# Mutating an antibody against an actinomycete hydrolase

The target is a nitrilase-related carbon-nitrogen hydrolase from Actinomycetes, possibly just one domain of it.

Target sequence: MGENLVVAAVQPRVLDGDVEANVASHAESIISADARLVVFPELSLTGYRVDAEPVDLAGDAVAELVRACAATRSVALAGAPVETPGGRFIAMVRVDAAGVTVAYRKTF

The site is a largely helical surface with adjoining loops, where charged side chains mingle with alanines. The binder is an antibody Fv.

Starting design: VH: EVQLVESGGGLVQPGGSLRLSCAASGFTFRIYLMHWVRQAPGKGLEWVAYILPKSGNTYYADSVKGRFTISADTSKNTAYLQMNSLRAEDTAVYYCARDGPFSTRQAWTLAYWGQGTLVTVSS VL: DIQMTQSPSSLSASVGDRVTITCRASQSVFSFLAWYQQKPGKAPKLLIYSASSLQSGVPSRFSGSRSGTDFTLTISSLQPEDFATYYCQQGMSVLYTFGQGTKVEIK

Structure prediction before any mutation:
Amino acid sequence: MGENLVVAAVQPRVLDGDVEANVASHAESIISADARLVVFPELSLTGYRVDAEPVDLAGDAVAELVRACAATRSVALAGAPVETPGGRFIAMVRVDAAGVTVAYRKTF
Amino acid sequence: EVQLVESGGGLVQPGGSLRLSCAASGFTFRIYLMHWVRQAPGKGLEWVAYILPKSGNTYYADSVKGRFTISADTSKNTAYLQMNSLRAEDTAVYYCARDGPFSTRQAWTLAYWGQGTLVTVSS
Amino acid sequence: DIQMTQSPSSLSASVGDRVTITCRASQSVFSFLAWYQQKPGKAPKLLIYSASSLQSGVPSRFSGSRSGTDFTLTISSLQPEDFATYYCQQGMSVLYTFGQGTKVEIK
Repeated sequence: MGENLVVAAVQPRVLDGDVEANVASHAESIISADARLVVFPELSLTGYRVDAEPVDLAGDAVAELVRACAATRSVALAGAPVETPGGRFIAMVRVDAAGVTVAYRKTF
Repeated sequence: EVQLVESGGGLVQPGGSLRLSCAASGFTFRIYLMHWVRQAPGKGLEWVAYILPKSGNTYYADSVKGRFTISADTSKNTAYLQMNSLRAEDTAVYYCARDGPFSTRQAWTLAYWGQGTLVTVSS
Repeated sequence: DIQMTQSPSSLSASVGDRVTITCRASQSVFSFLAWYQQKPGKAPKLLIYSASSLQSGVPSRFSGSRSGTDFTLTISSLQPEDFATYYCQQGMSVLYTFGQGTKVEIK
């Protein structure tokens, strides 16, 4: 008999421009959902500010999400603006115990 | 107020088994990481294991993996440490500890500790 | 495993002295570092969380700082009740690890 995949779609409260607070609420949601896959809204890490700074995918804030996924053995999908050599994009990032990768980019 | 009370320590022979209990109160038990940390006489602190009671997810230090099992009963707000195949080097005071709230910067720290229970493994 | 190397292993100091204890992580732990105080026969007590944040009820003479993988606990003016053993602990890994401890004694 196959193992079921538990998926949660969550809508945490998002504070525009406050990445540290948003990451804390995302981490709490990951722990509370008790799911193998936790899906957050587009731009959930920064809110809908057009001037939002790109999220540092190797920084302390995102490390909190990696740590929460490790604690629960789960994967999270979260939205954030990111900076690449090719420009600035809105991305959905995949977070798990191993780290963060860009799963999808959205163009305006 | 947060309280953690350990019990079940005692004298046991090498190769024996013992189960420790940690009765918890004053918080929502199932959503906090619950830890065991031990300290051999005159030595430093050694992390042993933790559990997230809601999910049952566990992690163990290499020194106890395969011999110790951490578990939780959310209906009793109690964490357990089942210790099998005990060795002399397992002699220690065993502390129960609760992690910080995940919504705060106290996460991944041991903010509350019990009084400890002594386990002695000796012939 | 992430190794936490504390120094010194012990020190002797007088009341009023400034005391500095260091802890080095074998790899990045970001700010997921805590400091604990333990007196003989007692459970450890959290002093500092998130590298530099003071736990409620802890005197302001205690402070923590981070420089890369090097962490420092400072007691600005040692008091008689501060003679204890101090431990650092990282929580970046799911396998939590402690430093070996630093014993602070009166001299």

Every structure and binding verdict here comes from computation rather than experiment. H: and L: mark the antibody's heavy and light chains, each numbered sequentially; unprefixed residues belong to the target. Each step mutates the best design so far and is compared with it.

## Step 1: H:D99E

H:Asp99, in CDR-H3, has no steady target contact. Does lengthening it to glutamate leave binding unchanged?

Prediction: No, binding goes up, and the mutation is kept. H:Glu99 also lacks a steady contact, but H:Asn57 gains a hydrogen bond to Arg73, and H:Phe102 now packs on Ala27 and Glu28. The benefit may be indirect.

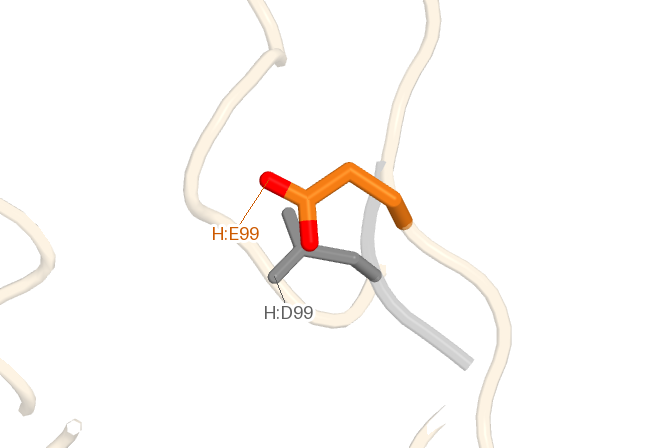
H:D99E, with no target residue near enough to draw; close-ups show old side chains in gray, new ones in orange and target residues in blue. The close-ups each come from a single predicted structure, whose polar contacts are dashed; the description keeps to bonds found in a majority of the models.

## Step 2: H:W108G + L:F30H

H:Trp108 in CDR-H3 hydrogen-bonds to Glu64 and lies against Arg67, Ala68 and Ala71. L:Phe30 in CDR-L1 rests on Gly59, Asp60 and Ala63. How does this variant fare?

Prediction: It fares better, and both mutations carry forward. H:Gly108 only grazes Arg67, but H:Glu99 now forms a salt bridge with that arginine, perhaps using the space the tryptophan vacates. L:His30 adds a hydrogen bond to Asp60, which phenylalanine cannot offer. Either mutation could be responsible.

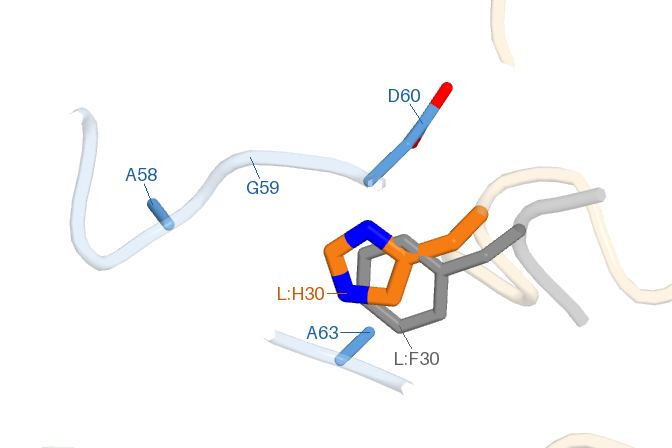
L:F30H beside Ala58, Gly59, Asp60 and Ala63.

## Step 3: H:L52F

H:Leu52 in CDR-H2 now just brushes Ala71 and Thr72. Where does a phenylalanine variant stand?

Prediction: Behind the best design so far. H:Phe52 packs against Ile31, Ala71 and Thr72, so the contacts look fuller and do not explain the decline.

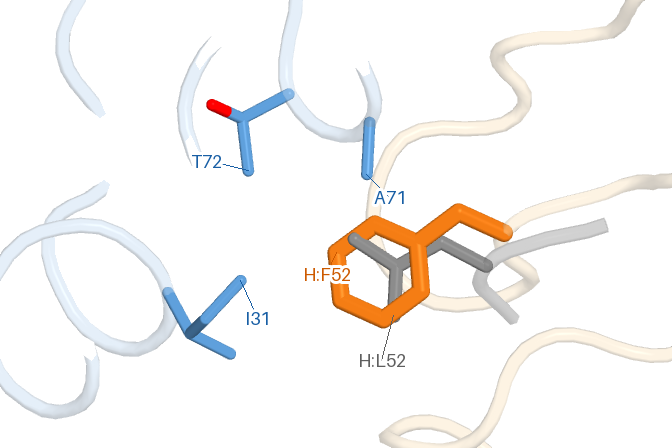
H:L52F with Ile31, Ala71 and Thr72.

## Step 4: H:R105Y

H:Arg105 in CDR-H3 forms a salt bridge with Glu20. Is binding unchanged with tyrosine here?

Prediction: No, it goes down. H:Tyr105 lies against Glu20 but has no positive charge to pair with it. New contacts with Ile31 from H:Ile31 and H:Lys54 apparently fail to compensate.

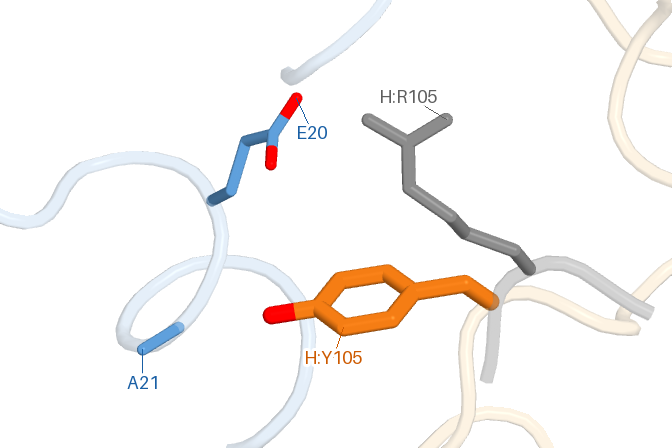
H:R105Y near Glu20 and Ala21.

## Step 5: H:F102K + L:H30A

H:Phe102 in CDR-H3 covers Ile31, Glu64, Ala68 and Ala71. L:His30 hydrogen-bonds to Asp60 and touches Ala63. How does the pair of mutations fare?

Prediction: Far worse, with no reliable pose for the complex. Lysine brings charge to a mostly nonpolar patch, and alanine cannot make histidine's hydrogen bond. Both are plausible causes.

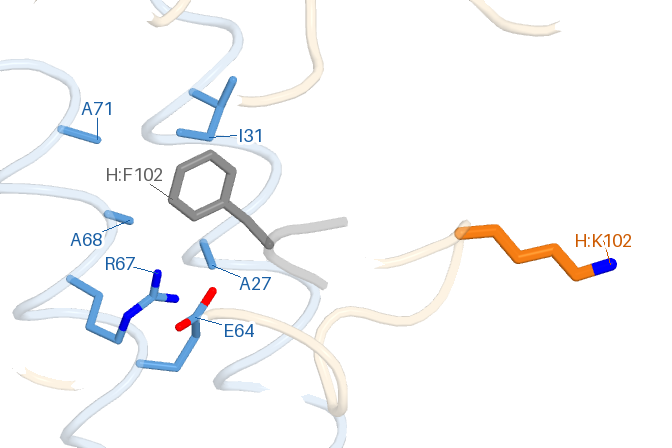
H:F102K laid onto the earlier design's pose, with Ala27, Ile31, Glu64, Arg67, Ala68 and Ala71.

## Step 6: H:L33F + L:F32M

H:Leu33 in CDR-H1 skims Arg67 and Ala71, while L:Phe32 in CDR-L1 sits on Ala63, Glu64 and Arg67. Where does this variant stand?

Prediction: Behind. H:Phe33 reaches Ile31 and Ala71, but L:Met32 gives up Ala63, and H:Asn57 loses its hydrogen bond to the Ala71 backbone. Added bulk may displace CDR-H2, or flexible methionine may cover the helix less well than a flat ring.

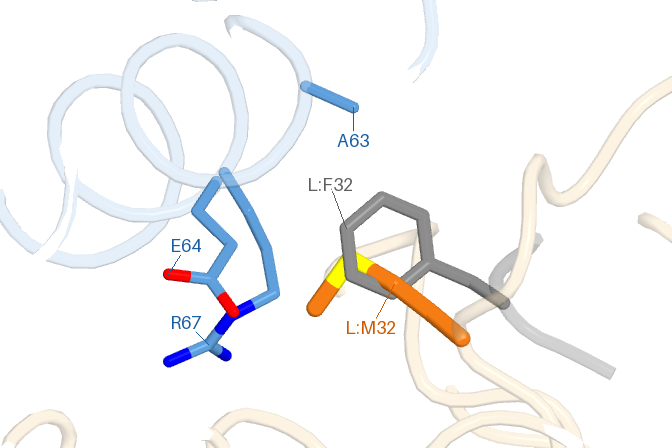
L:F32M with Ala63, Glu64 and Arg67.

## Step 7: H:L52M

H:Leu52 is only lightly in contact with Ala71 and Thr72. Does methionine leave binding unchanged?

Prediction: No, binding falls. H:Met52 merely grazes Ile31 and Ala71, and the contacts offer no clear reason. Since phenylalanine also loses, leucine's compact shape may suit this loop.

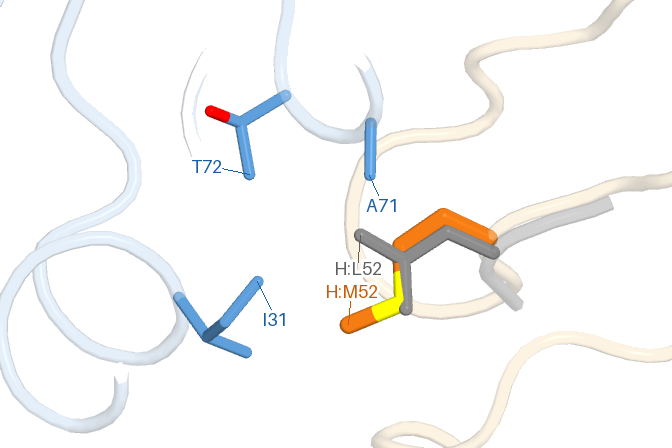
H:L52M beside Ile31, Ala71 and Thr72.

## Step 8: H:R105E

This mutation reverses the charge of H:Arg105, the salt-bridge partner of Glu20. How does it fare?

Prediction: Far worse. H:Glu105 holds no steady target contact. Neutral tyrosine only removes the attraction, whereas glutamate probably adds repulsion, which would explain the larger drop.

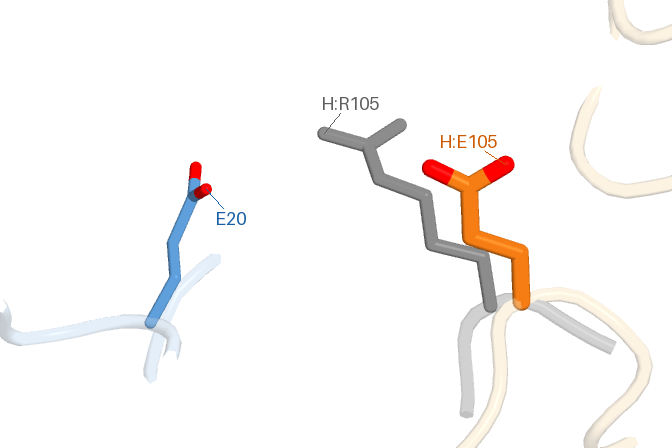
H:R105E and Glu20.

## Step 9: L:Y96D

L:Tyr96 in CDR-L3 hydrogen-bonds to Arg67. Where does aspartate leave the design?

Prediction: Behind the best design so far. L:Asp96 does form a salt bridge with Arg67, but H:Phe102 loses Ala71 and H:Ser103 loses Ala24. Arg67 already pairs with H:Glu99, so another acid may add too little to repay the missing ring.

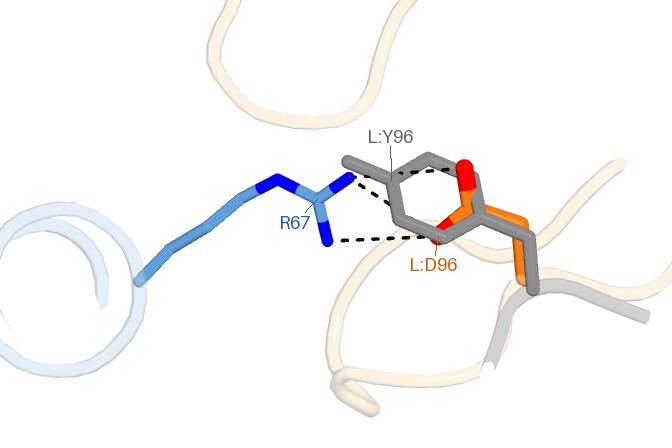
L:Y96D and Arg67.

## Step 10: H:Y59T + L:G91I

H:Tyr59 in CDR-H2 packs on Ala70 and hydrogen-bonds to its backbone and to Arg73. The backbone of L:Gly91 in CDR-L3 hydrogen-bonds to Arg67. Is binding unchanged?

Prediction: No, it drops sharply, and no dependable pose emerges. Threonine is likely too short to replace tyrosine, and isoleucine may crowd Arg67. Their effects cannot be separated.

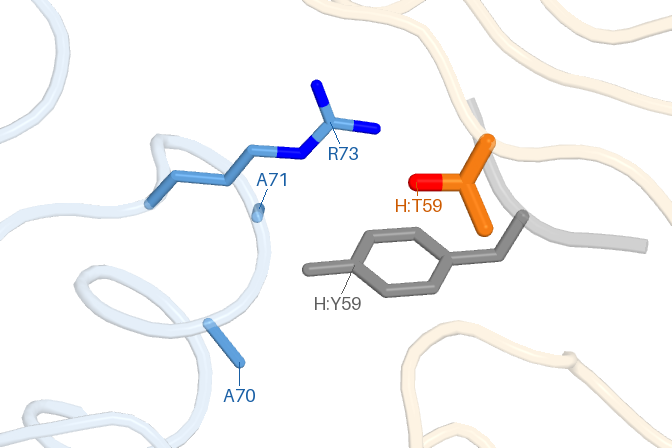
H:Y59T with Ala70, Ala71 and Arg73.

## Step 11: H:Y50F + H:E99Q

H:Tyr50 in CDR-H2 brushes Ala70 and Ala71, and H:Glu99 makes a salt bridge with Arg67. How does this variant fare?

Prediction: Worse. H:Phe50 has no steady contact, and H:Gln99 scarcely meets Arg67. Glutamine keeps glutamate's length without its charge, making the lost salt bridge a likely cause, though the missing tyrosine hydroxyl could also matter.

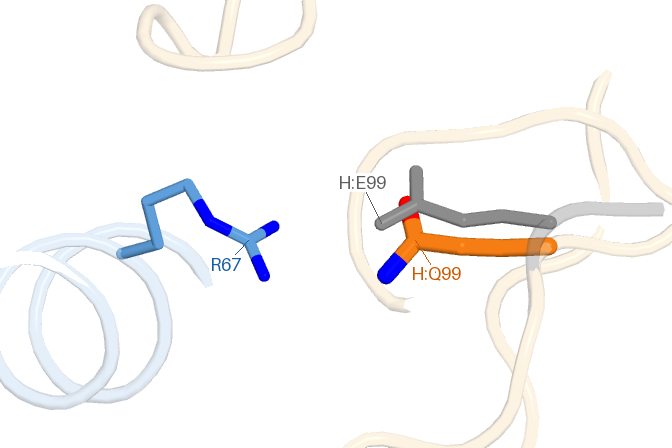
H:E99Q and Arg67.

## Step 12: H:N57R

H:Asn57 in CDR-H2 hydrogen-bonds to the backbones of Ala71 and Thr72 and leans on Arg73. Where does an arginine variant stand?

Prediction: Far behind. H:Arg57 touches Ala71 and Arg73 but makes neither hydrogen bond, and H:Tyr59 stops packing on Ala70. The new positive charge sits close to Arg73 and probably repels it.

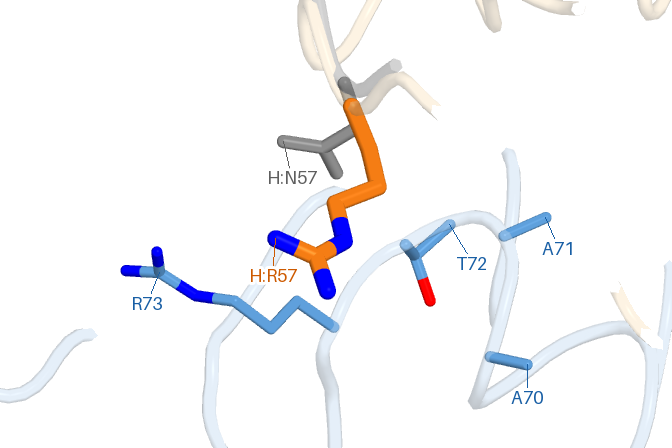
H:N57R with Ala70, Ala71, Thr72 and Arg73.

## Step 13: L:H30G

L:His30 rests on Asp60 and Ala63, with a hydrogen bond to the aspartate. Does glycine leave binding unchanged?

Prediction: No, binding falls steeply and the pose becomes uncertain. This lone mutation suggests that the side chain anchors CDR-L1, though glycine could also loosen the loop. The alanine in step 5 may have cost the same anchor.

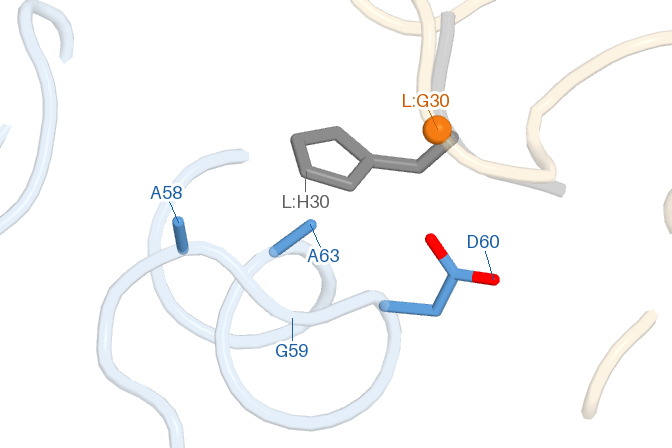
L:H30G with Ala58, Gly59, Asp60 and Ala63.

## Step 14: H:T58E + H:G108W

H:Thr58 in CDR-H2 hydrogen-bonds to Arg73 through its backbone, and H:Gly108 hardly touches Arg67. How does the design fare with glutamate at the first position and tryptophan back at the second?

Prediction: Worse. H:Glu58 keeps the backbone bond, and H:Trp108 regains its old contacts. However, H:Asn57 loses its hold on Ala71 and Arg73, and H:Tyr59 no longer packs on Ala70. The large ring may shift how the antibody sits, though the glutamate could share the blame.

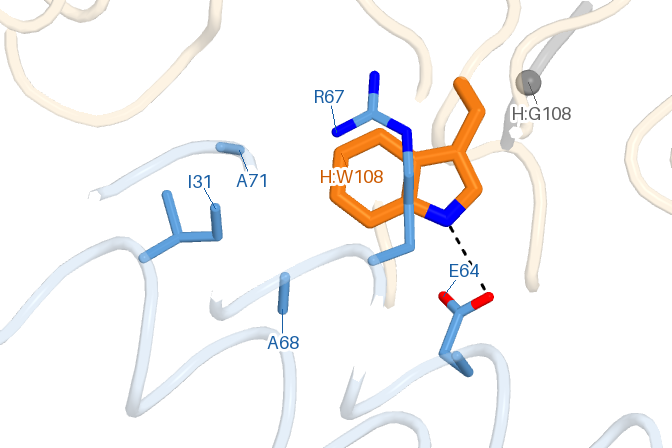
H:G108W with Ile31, Glu64, Arg67, Ala68 and Ala71.

## Step 15: H:L52D + H:Y59E

H:Leu52 skims Ala71 and Thr72, while H:Tyr59 links Ala70 and Arg73. Where does a variant with acids at both positions stand?

Prediction: Far behind, without a trustworthy pose. Arg73 might seem to invite an acid, but carboxylates are costly to bury against alanines, and glutamate cannot donate tyrosine's hydrogen bond to the backbone. Either mutation could do the damage.

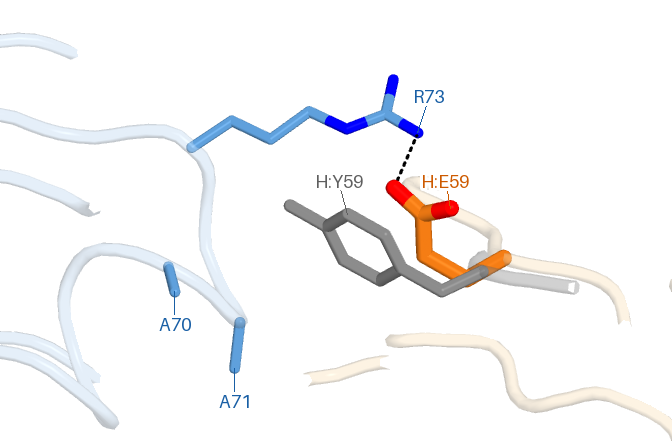
H:Y59E with Ala70, Ala71 and Arg73.

## Step 16: H:R30S + H:R105K

H:Arg30 in CDR-H1 has no steady target contact, and H:Arg105 pairs with Glu20. Do these mutations leave binding unchanged?

Prediction: Yes, about unchanged, and neither is kept. H:Ser30 has no steady contact either, and H:Lys105 only grazes Glu20. Given the results with tyrosine and glutamate, a nearby positive charge may be enough, although the serine could mask a loss.

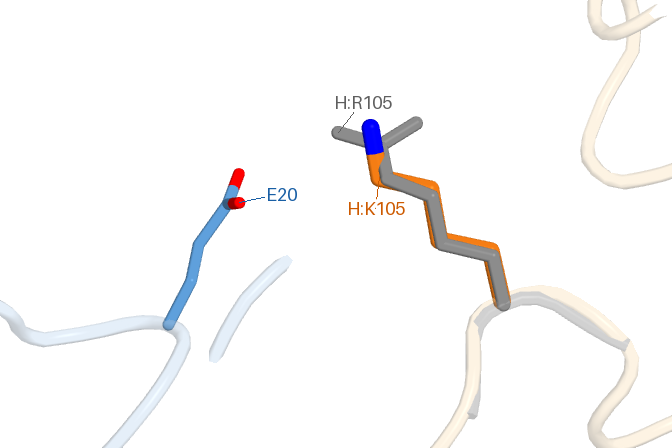
H:R105K and Glu20.

## Step 17: H:E99D + L:M92E

H:Glu99 forms a salt bridge with Arg67, and L:Met92 in CDR-L3 lies across Ala63, Val66 and Arg67. How does this variant fare?

Prediction: Far worse. Both new acids make only glancing contact with Arg67, and L:His30 loses its hydrogen bond to Asp60. Aspartate seems too short for the salt bridge, while glutamate is a poor substitute for methionine's nonpolar surface. Both may contribute.

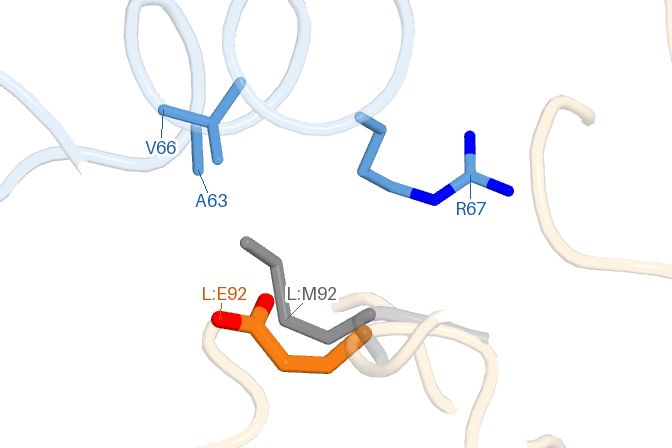
L:M92E with Ala63, Val66 and Arg67.

## Step 18: H:N57R + H:S103T

H:Asn57 bonds to the Ala71 and Thr72 backbones beside Arg73, and H:Ser103 in CDR-H3 touches Ala24. Where does this variant stand?

Prediction: Far behind. H:Thr103 keeps the Ala24 contact. H:Arg57 retains a hydrogen bond to Thr72 but again places like charge beside Arg73. Because H:N57R alone causes a large drop, it is the probable cause here.

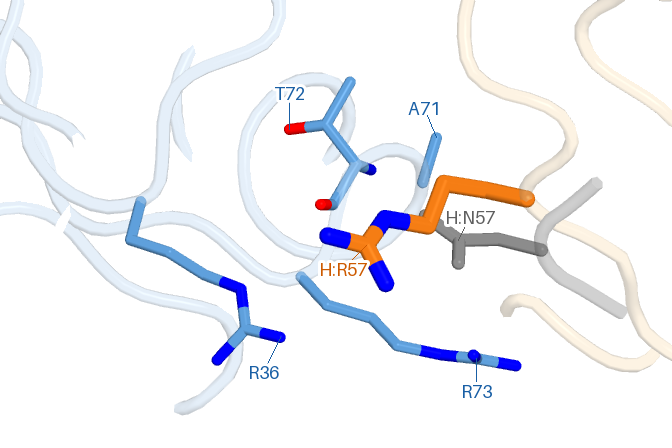
H:N57R with Arg36, Ala71, Thr72 and Arg73.

## What the target wants from a binder

The best design overall comes from step 2 and carries H:D99E + H:W108G + L:F30H. It is predicted to bind far better than the start, with a confidently modelled interface.

Final design: VH: EVQLVESGGGLVQPGGSLRLSCAASGFTFRIYLMHWVRQAPGKGLEWVAYILPKSGNTYYADSVKGRFTISADTSKNTAYLQMNSLRAEDTAVYYCAREGPFSTRQAGTLAYWGQGTLVTVSS VL: DIQMTQSPSSLSASVGDRVTITCRASQSVHSFLAWYQQKPGKAPKLLIYSASSLQSGVPSRFSGSRSGTDFTLTISSLQPEDFATYYCQQGMSVLYTFGQGTKVEIK

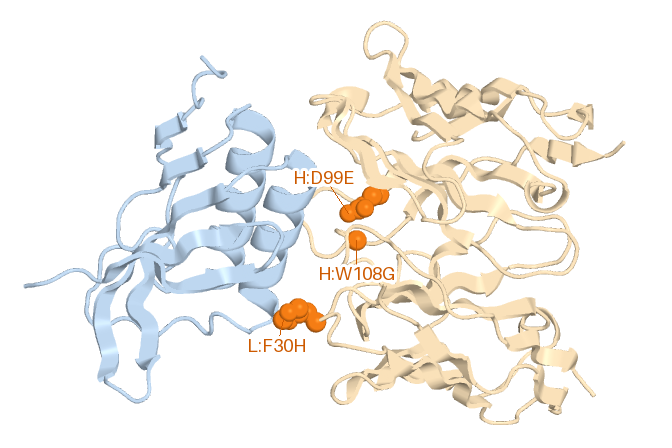
The final complex, with the target in pale blue, the binder in pale orange and side chains that differ from the start as orange spheres.

The predictions favor surrounding Arg67 with a long acid at H:99, a tyrosine hydroxyl at L:96 and the backbone of L:Gly91, with glycine leaving room at H:108. Asp60 is held by histidine at L:30 and a salt bridge from framework L:Arg66. Glu20 calls for a positive side chain at H:105.

The nonpolar helix surfaces appear to suit H:Phe102 over Ile31, Ala68 and Ala71, and L:Phe32 and L:Met92 around Ala63. From Ala70 to Arg73, the predictions favor neutral hydrogen-bonding side chains, H:Asn57 and H:Tyr59, with leucine nearby at H:52. Several of these preferences rest on paired mutations and are less certain.

The predictions argue against like charges beside Glu20 or Arg73, removing the side chain at L:30, swapping L:Tyr96 for aspartate, and adding bulk merely to gain contact.